User: How does this starting minibinder sit on its target, the methylated-DNA--[protein]-cysteine S-methyltransferase from Paraliobacillus?

Target: MEKLLYYDYLIKNDYTFLLVSSDKGLCYIGLFNTDKIFWNKWKNRYYPTYILKHDLTRVAAYKHELNAYLNGETTSLAIPLDLLGTNFQREVWHALQSIPYGETTSYSAVAEQINRPKAVRAVANAIAKNPLLIVVPCHRIISKTGNLTGFRSGLALKKWLLELESKKYTKSNEI

Starting design: MKLSKYAKTGTPASQRKHVRELRAWLRANPGVSEAEQAIKFNKLAQKYGFQPVTLEEYDELMR

Folding the sequences together gives this model.
Amino acid sequence: MEKLLYYDYLIKNDYTFLLVSSDKGLCYIGLFNTDKIFWNKWKNRYYPTYILKHDLTRVAAYKHELNAYLNGETTSLAIPLDLLGTNFQREVWHALQSIPYGETTSYSAVAEQINRPKAVRAVANAIAKNPLLIVVPCHRIISKTGNLTGFRSGLALKKWLLELESKKYTKSNEI
Amino acid sequence: MKLSKYAKTGTPASQRKHVRELRAWLRANPGVSEAEQAIKFNKLAQKYGFQPVTLEEYDELMR
């Protein structure tokens, strides 16, 4: 019996996202070309023996939710996640998930939230290693000076996501 | 089904609404994938004050 990861692509404007899921949920979202080295390192670390299978049906529900977000049709993403990382990384990523749609905060505020106010550099490193773009909203973190610093998948994507979220939004809880 | 270990602001009353609403949705949407079901479950979890679940946790809750 083969151990399988399932993947598909999501194309929006000039971006091609690689979407990967395990049996536990969506485990990776990154830009196909820009994040290629990061993807290879991530896969070799967490799923070294798993085989990638191109499968349109296994990720279809996740792809649909992400398309709705990217089209400005929803502010809430409720995709089940397989979030793999160290204990510290997961603390940071869970803190990111508490940042509301359309809001931003600082690296130091995240460090304070996880009760590690002196670990701002370590927090920034954890944010840079986020395996799940968009659903773990690392794009919502900016420096205290307002600079868009260190976005692994490129500052253009970060700006686009922030601009998308700054538009008028509809209340997603009513459905 | 018991959601108490996933509670944030959720109460037994909101748990009952969550479960009732999910079951009504499933009856209205036969044949949706497990992933679609888990997404709906998690949207209701957010609405009623519960933590989201993984697909594996959803499967365990639905047994």

Reply: The structures and binding changes described here all come from computational prediction, with nothing measured in a lab. The binder's helix 2 supplies most of the interface. Its A35 rests on target Y62, its A38 on target P80, and its I39 among target A61, Y62, E65 and I79. Further along, binder N42 hydrogen-bonds to the backbone of target A78, binder K43 forms a salt bridge with target E65, and binder Q46 hydrogen-bonds to target S76.

From helix 3, binder L55 lies against target K24 and P80 and shares a backbone hydrogen bond with K24, which binder E56 also touches.

User: What happens in the first round, with I39R in the binder?

Reply: Predicted affinity falls steeply. Isoleucine fills a largely nonpolar patch around target A61, Y62 and I79, whereas the arginine variant has no reliable placement. Burying a long, charged side chain there is probably costly.

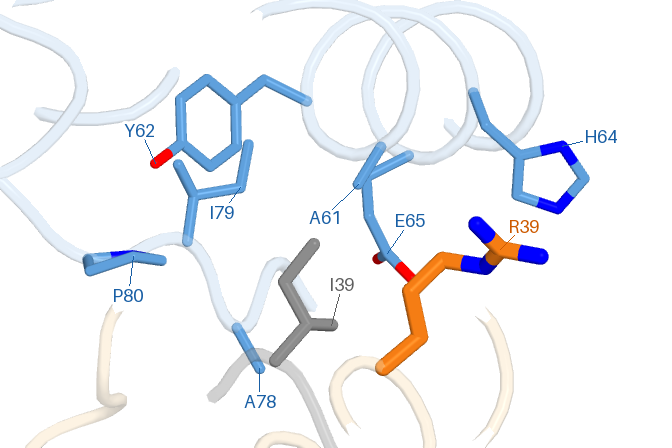
I39R beside target A61, Y62, E65 and I79, with the old side chain gray, the new one orange and target residues blue. In every panel, a dashed line is a polar contact in that particular model; the text counts only contacts that most of the models share.

User: And the uncharged replacement I39Q?

Reply: It also brings a large predicted loss, and the binder's position becomes uncertain. Glutamine's polar amide seems a poor substitute for hydrocarbon against target A61 and Y62, so charge is unlikely to be the whole problem.

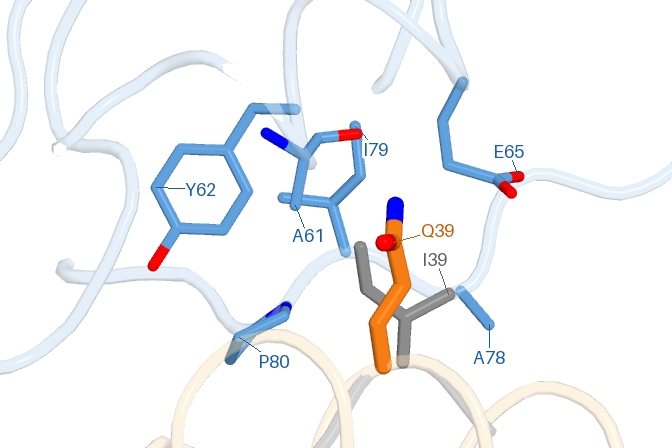
I39Q laid onto the earlier design's pose, near target A61, Y62 and E65.

User: What about T54N, in the loop before helix 3?

Reply: Predicted affinity rises, and this becomes the running best. Both threonine and asparagine only graze target K24, P80 and L81, while binder I39 loses its contact with target I79. The contacts do not explain the gain.

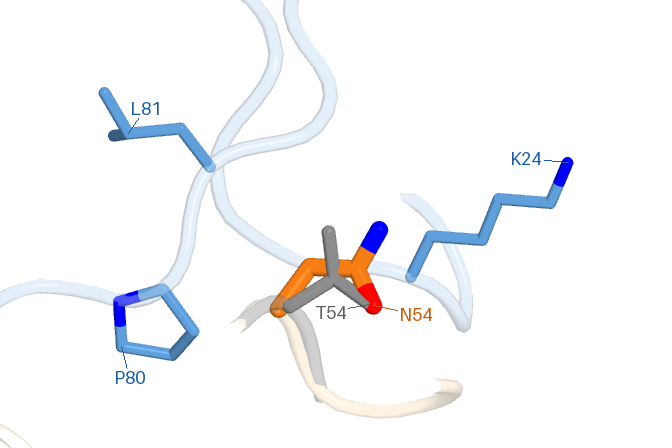
T54N near target K24, P80 and L81.

User: With N54 carried forward, what does N42W do?

Reply: It is expected to reduce affinity greatly, and no dependable complex emerges. Asparagine's small amide bonds to the backbone of target A78, an arrangement that a bulky indole probably cannot reproduce.

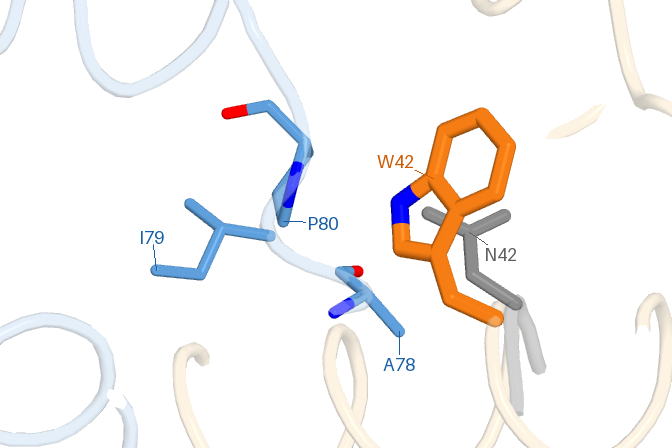
N42W laid onto the earlier design's pose, by target A78, I79 and P80.

User: Leucine is closer to asparagine in size. How does N42L fare?

Reply: It underperforms badly in silico, again without a clear placement. Leucine's side chain cannot hydrogen-bond to target A78, which suggests that this position needs the polar group as well as the fit.

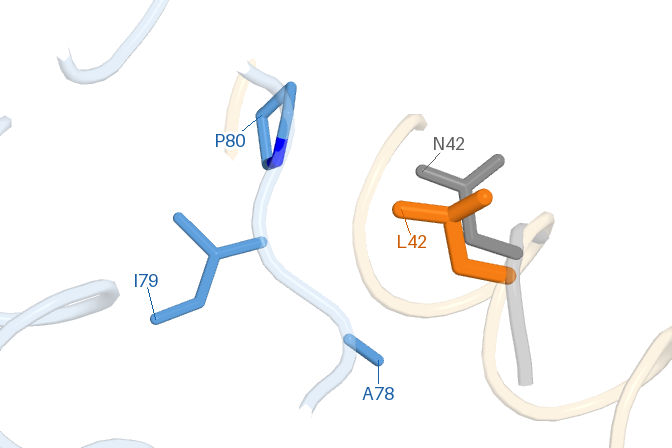
N42L alongside target A78, I79 and P80.

User: What does I39P do in the middle of helix 2?

Reply: The predicted effect is strongly negative, leaving the binding mode unresolved. Proline lacks the backbone NH that a helix uses, and probably cannot cover target A61, Y62 and E65 as isoleucine does.

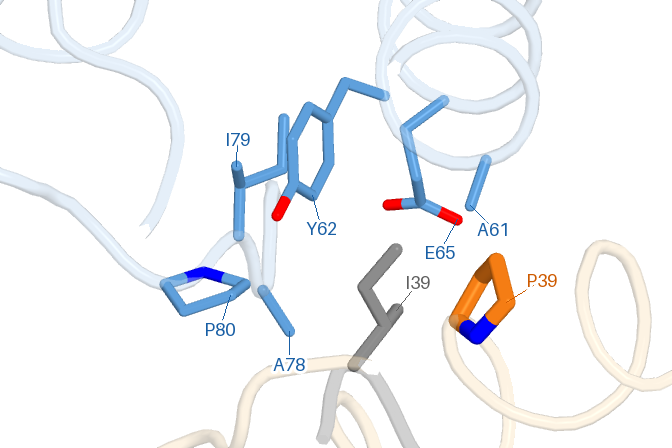
I39P facing target A61, Y62 and E65.

User: Suppose I39Q, N42F and K43S come together.

Reply: Predicted affinity drops sharply, and the binder cannot be placed with confidence. The replacements remove the side chains that pack on target Y62, bond to target A78 and pair with target E65. I39Q is damaging alone, but this round cannot apportion the loss.

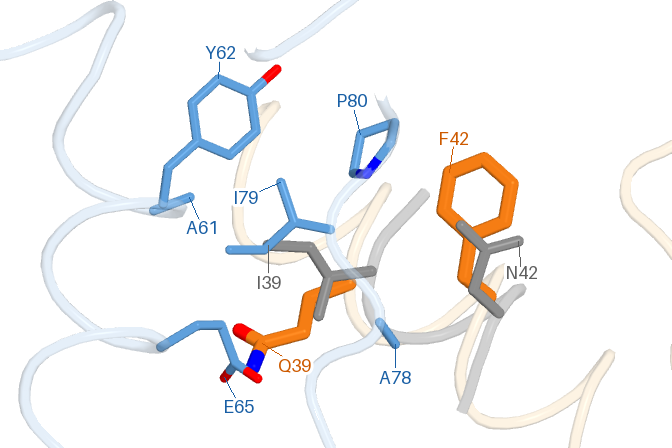
I39Q and N42F laid onto the earlier design's pose, near target Y62, E65 and A78.

User: What about E56D on helix 3?

Reply: Predicted affinity is about level, so the running best stands. The shorter acid still lies against target K24. Binder Q46 loses its hydrogen bond to target S76, apparently at little cost.

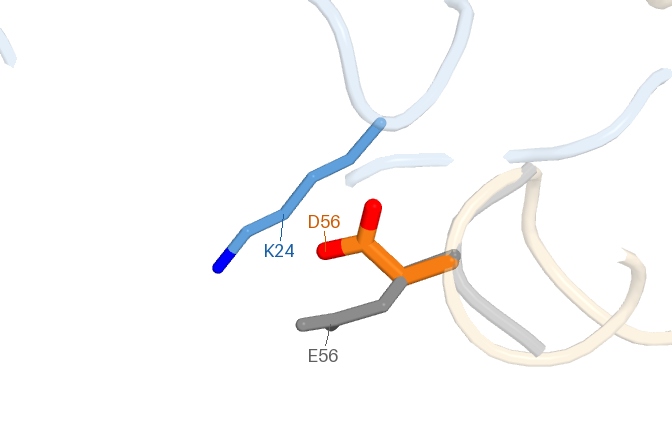
E56D next to target K24.

User: And reversing a charge with K43E?

Reply: The predicted effect is neutral, and the replacement is not kept. The salt bridge to target E65 gives way to two neighboring negative charges, and binder Q46 again lets go of target S76. Packing on target A78 survives, so lysine's salt bridge may contribute little.

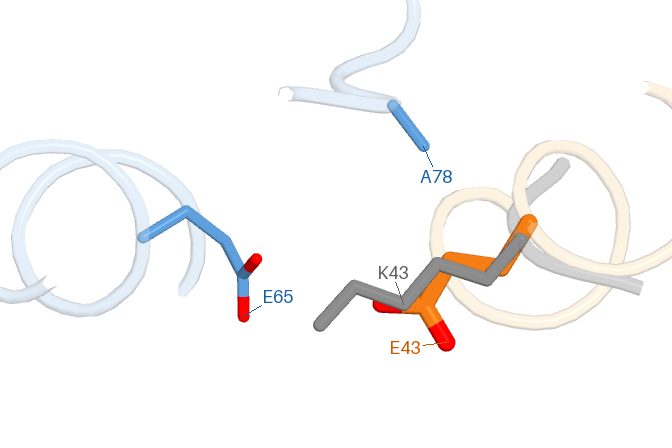
K43E with target E65 and A78.

User: How does the opposite reversal, E56K, compare?

Reply: It roughly ties with the running best in silico, so binder E56 stays. Lysine keeps the contact with target K24 and also reaches target D23. This position appears to tolerate either charge.

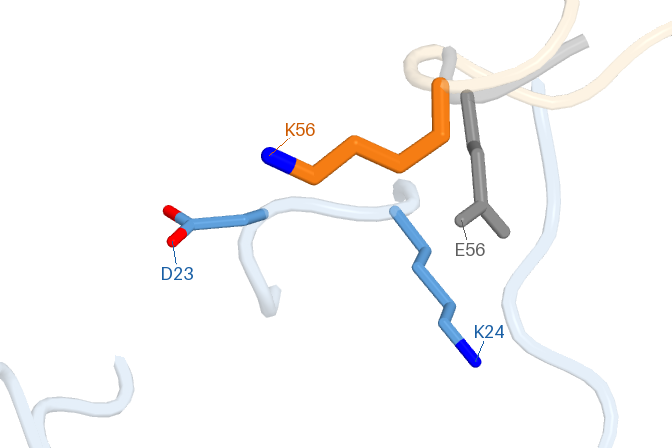
E56K beside target D23 and K24.

User: What happens with the isomer swap I39L?

Reply: There is a predicted loss. Leucine keeps the contact with target E65 but loses those with A61 and Y62. Since both side chains are hydrophobic, isoleucine's branching near the backbone probably fits this patch better.

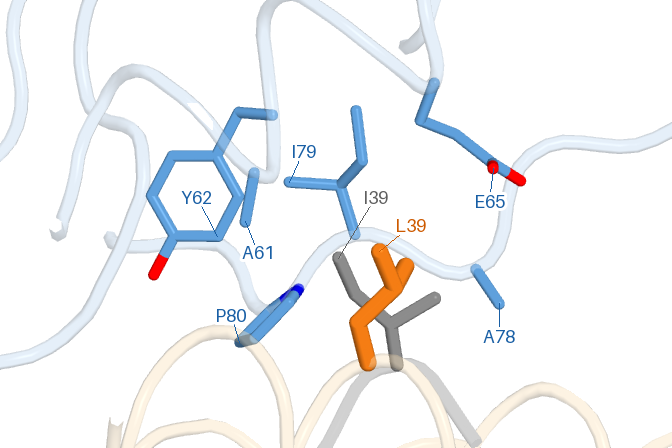
I39L among target A61, Y62 and E65.

User: How about A35V, V53L and L55K in one round?

Reply: Together they are expected to reduce affinity substantially. In the running best, binder L55 nestles against target D23, K24, G25 and P80. Lysine retains only the packing and backbone bond with K24.

Binder V35 adds a contact with target A61, and binder position 53 still just brushes target P80, which trades binder A38 for I39 as a partner. Losing leucine's packing is a plausible cause, though it is not isolated.

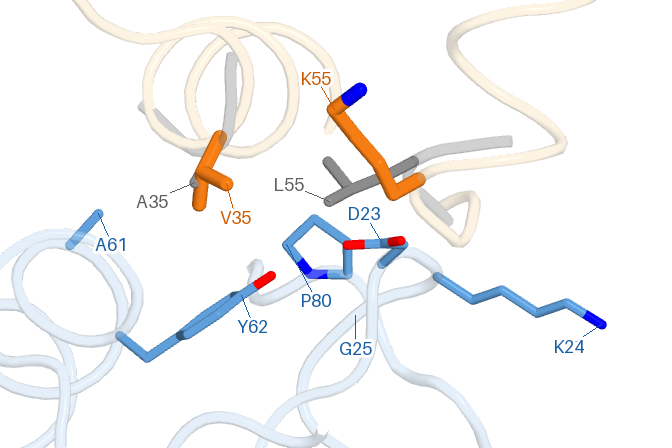
L55K and A35V with target K24, A61, Y62 and P80.

User: What does E36V do on helix 2?

Reply: It outperforms the running best in silico and is carried forward. Either side chain makes only glancing contact with target A61, so the contacts offer no clear reason.

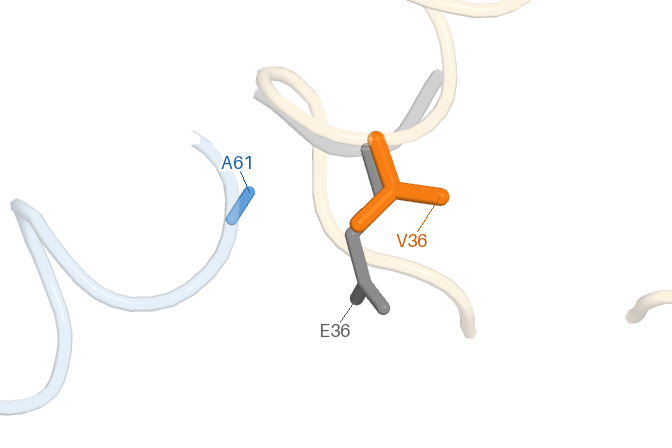
E36V near target A61.

User: And an aromatic replacement, L55Y?

Reply: Predicted affinity falls a long way. Tyrosine keeps the backbone bond to target K24 and adds a hydrogen bond to target Y62, but loses target D23. Meanwhile, binder A35 comes off target Y62 and binder A38 off target P80. The larger ring may win its new contact by displacing helix 2.

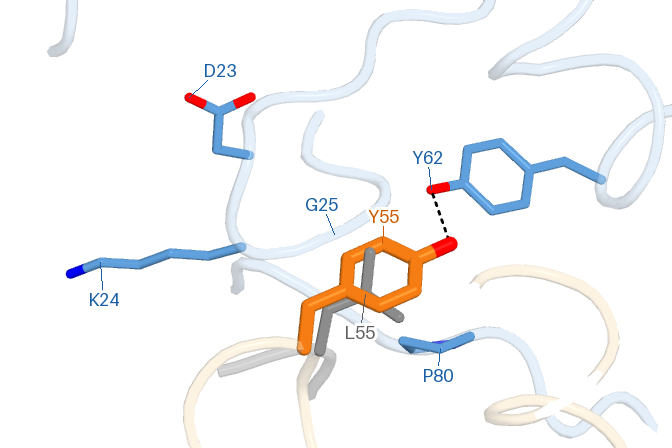
L55Y amid target D23, K24, G25, Y62 and P80.

User: Back in the loop, what comes of N54I?

Reply: A large predicted loss. In the running best, binder N54 now rests on target K24, which isoleucine scarcely reaches. Binder E56 also loses its present salt bridge with K24, and binder A38 leaves target P80. Asparagine adopts backbone shapes that isoleucine disfavors, so it may help the loop position both helices.

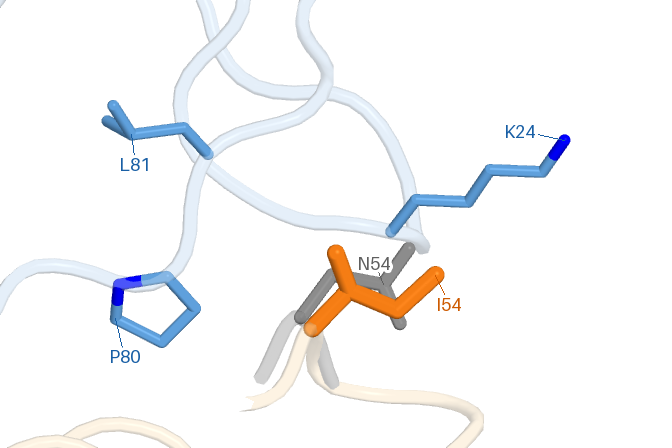
N54I by target K24, P80 and L81.

User: What is the effect of combining K2D, E34K and K43R?

Reply: The predicted effect is positive, and all three enter the running best. Binder R43 keeps the salt bridge with target E65 and the packing on A78, and adds hydrogen bonds to the backbone and side chain of target S76. Arginine's guanidinium group is well suited to serving several partners. Binder positions 2 and 34 have no lasting target contact before or after, but their contribution cannot be separated from arginine's.

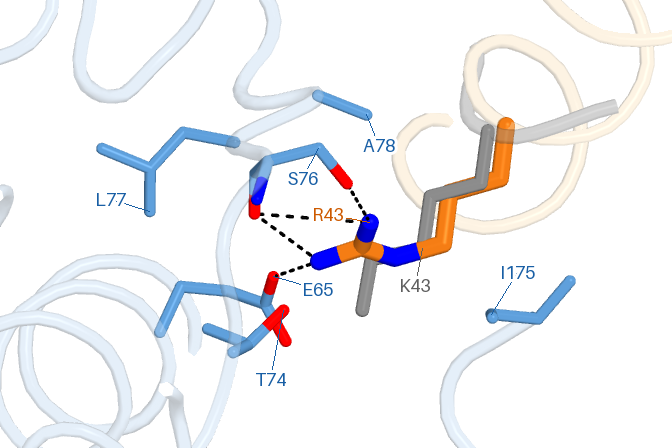
K43R with target E65, S76 and A78.

User: From there, what about A35F, R43L and L55W?

Reply: This variant underperforms by a wide margin in silico and has no trustworthy pose. Leucine cannot make arginine's polar bonds to target E65 and S76, and the two large rings may crowd the surface around target Y62 and K24. Any of these could contribute.

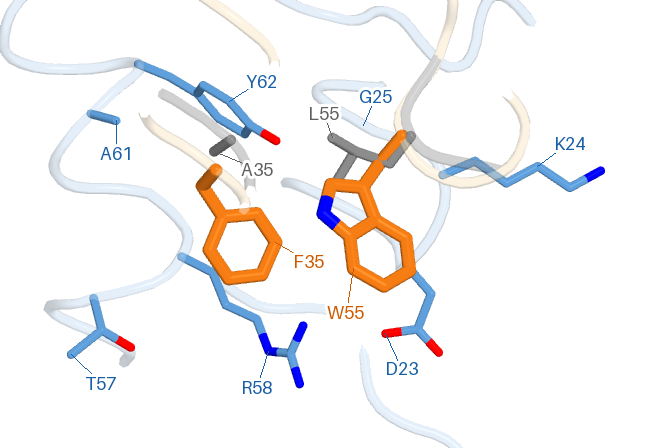
L55W and A35F near target K24, G25, A61 and Y62.

User: And V36E, E56D and L61V together?

Reply: Predicted affinity is essentially unchanged, and the running best remains. Binder D56 touches target K24 without the salt bridge, binder position 36 still skims target A61, and binder position 61 makes no consistent contact. Restoring E36 costs nothing evident here, so valine's advantage may depend on context.

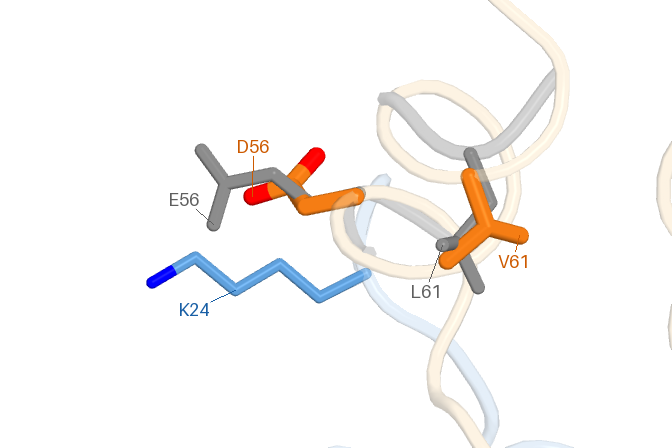
E56D and L61V, shown with target K24.

User: How do A35S, V36M and L55R fare?

Reply: They bring a heavy predicted loss. Binder S35 gains hydrogen bonds to target Y62 and the backbone of target R58, binder M36 settles on target A61, and binder I39 regains target Y62. However, binder R55 loses leucine's contacts with target D23 and G25 and puts a positive charge near target R58. That may outweigh the additions, though the replacements are not separated.

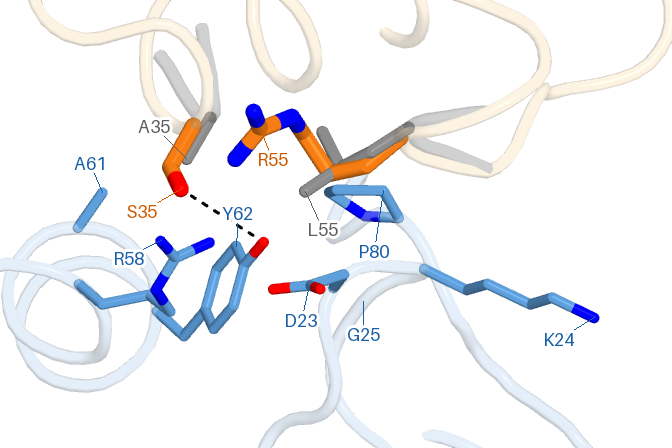
L55R and A35S with target K24, R58, Y62 and P80.

User: Which design ranks highest overall?

Reply: The one carrying K2D, E34K, E36V, K43R and T54N. Its predicted affinity is far above that of the starting design, and its interface is modelled with confidence.

Final design: MDLSKYAKTGTPASQRKHVRELRAWLRANPGVSKAVQAIKFNRLAQKYGFQPVNLEEYDELMR

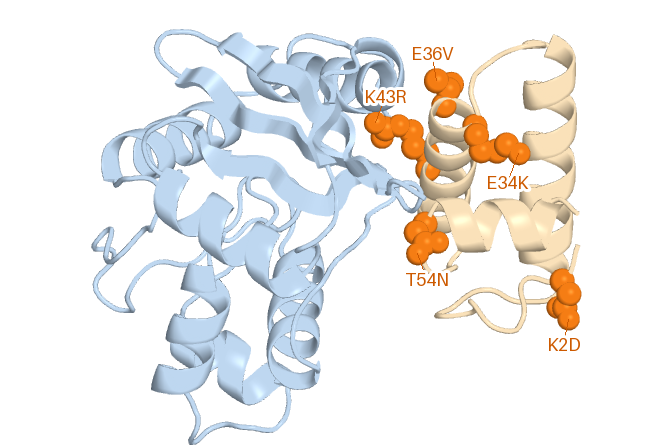
The whole final complex, with the target pale blue, the binder pale orange and side chains that differ from the start as orange spheres.

User: So what does this target want from a binder?

Reply: The predictions favor an interface built on binder positions 39, 42 and 55. Isoleucine suits 39, against the target helix bearing A61 and E65, where even leucine falls short. Asparagine suits 42, bonding to the backbone of target A78. Leucine suits 55, between target P80 and the loop from D23 to G25.

Around these, the favored binder has small alanines at 35 and 38, close against target Y62 and P80, and asparagine at 54 in the loop. Arginine at 43 links target E65 and S76, although its predicted benefit appears only in combination. Valine at 36 is favored less consistently, and 56 accepts either charge.

The predictions argue against polar residues or proline at binder position 39, hydrophobic residues at 42, and isoleucine at 54. They also disfavor tyrosine at 55, and probably tryptophan or a positive charge, which appear there only alongside other replacements. An extra hydrogen bond is not expected to enhance affinity when it comes at the expense of this close packing.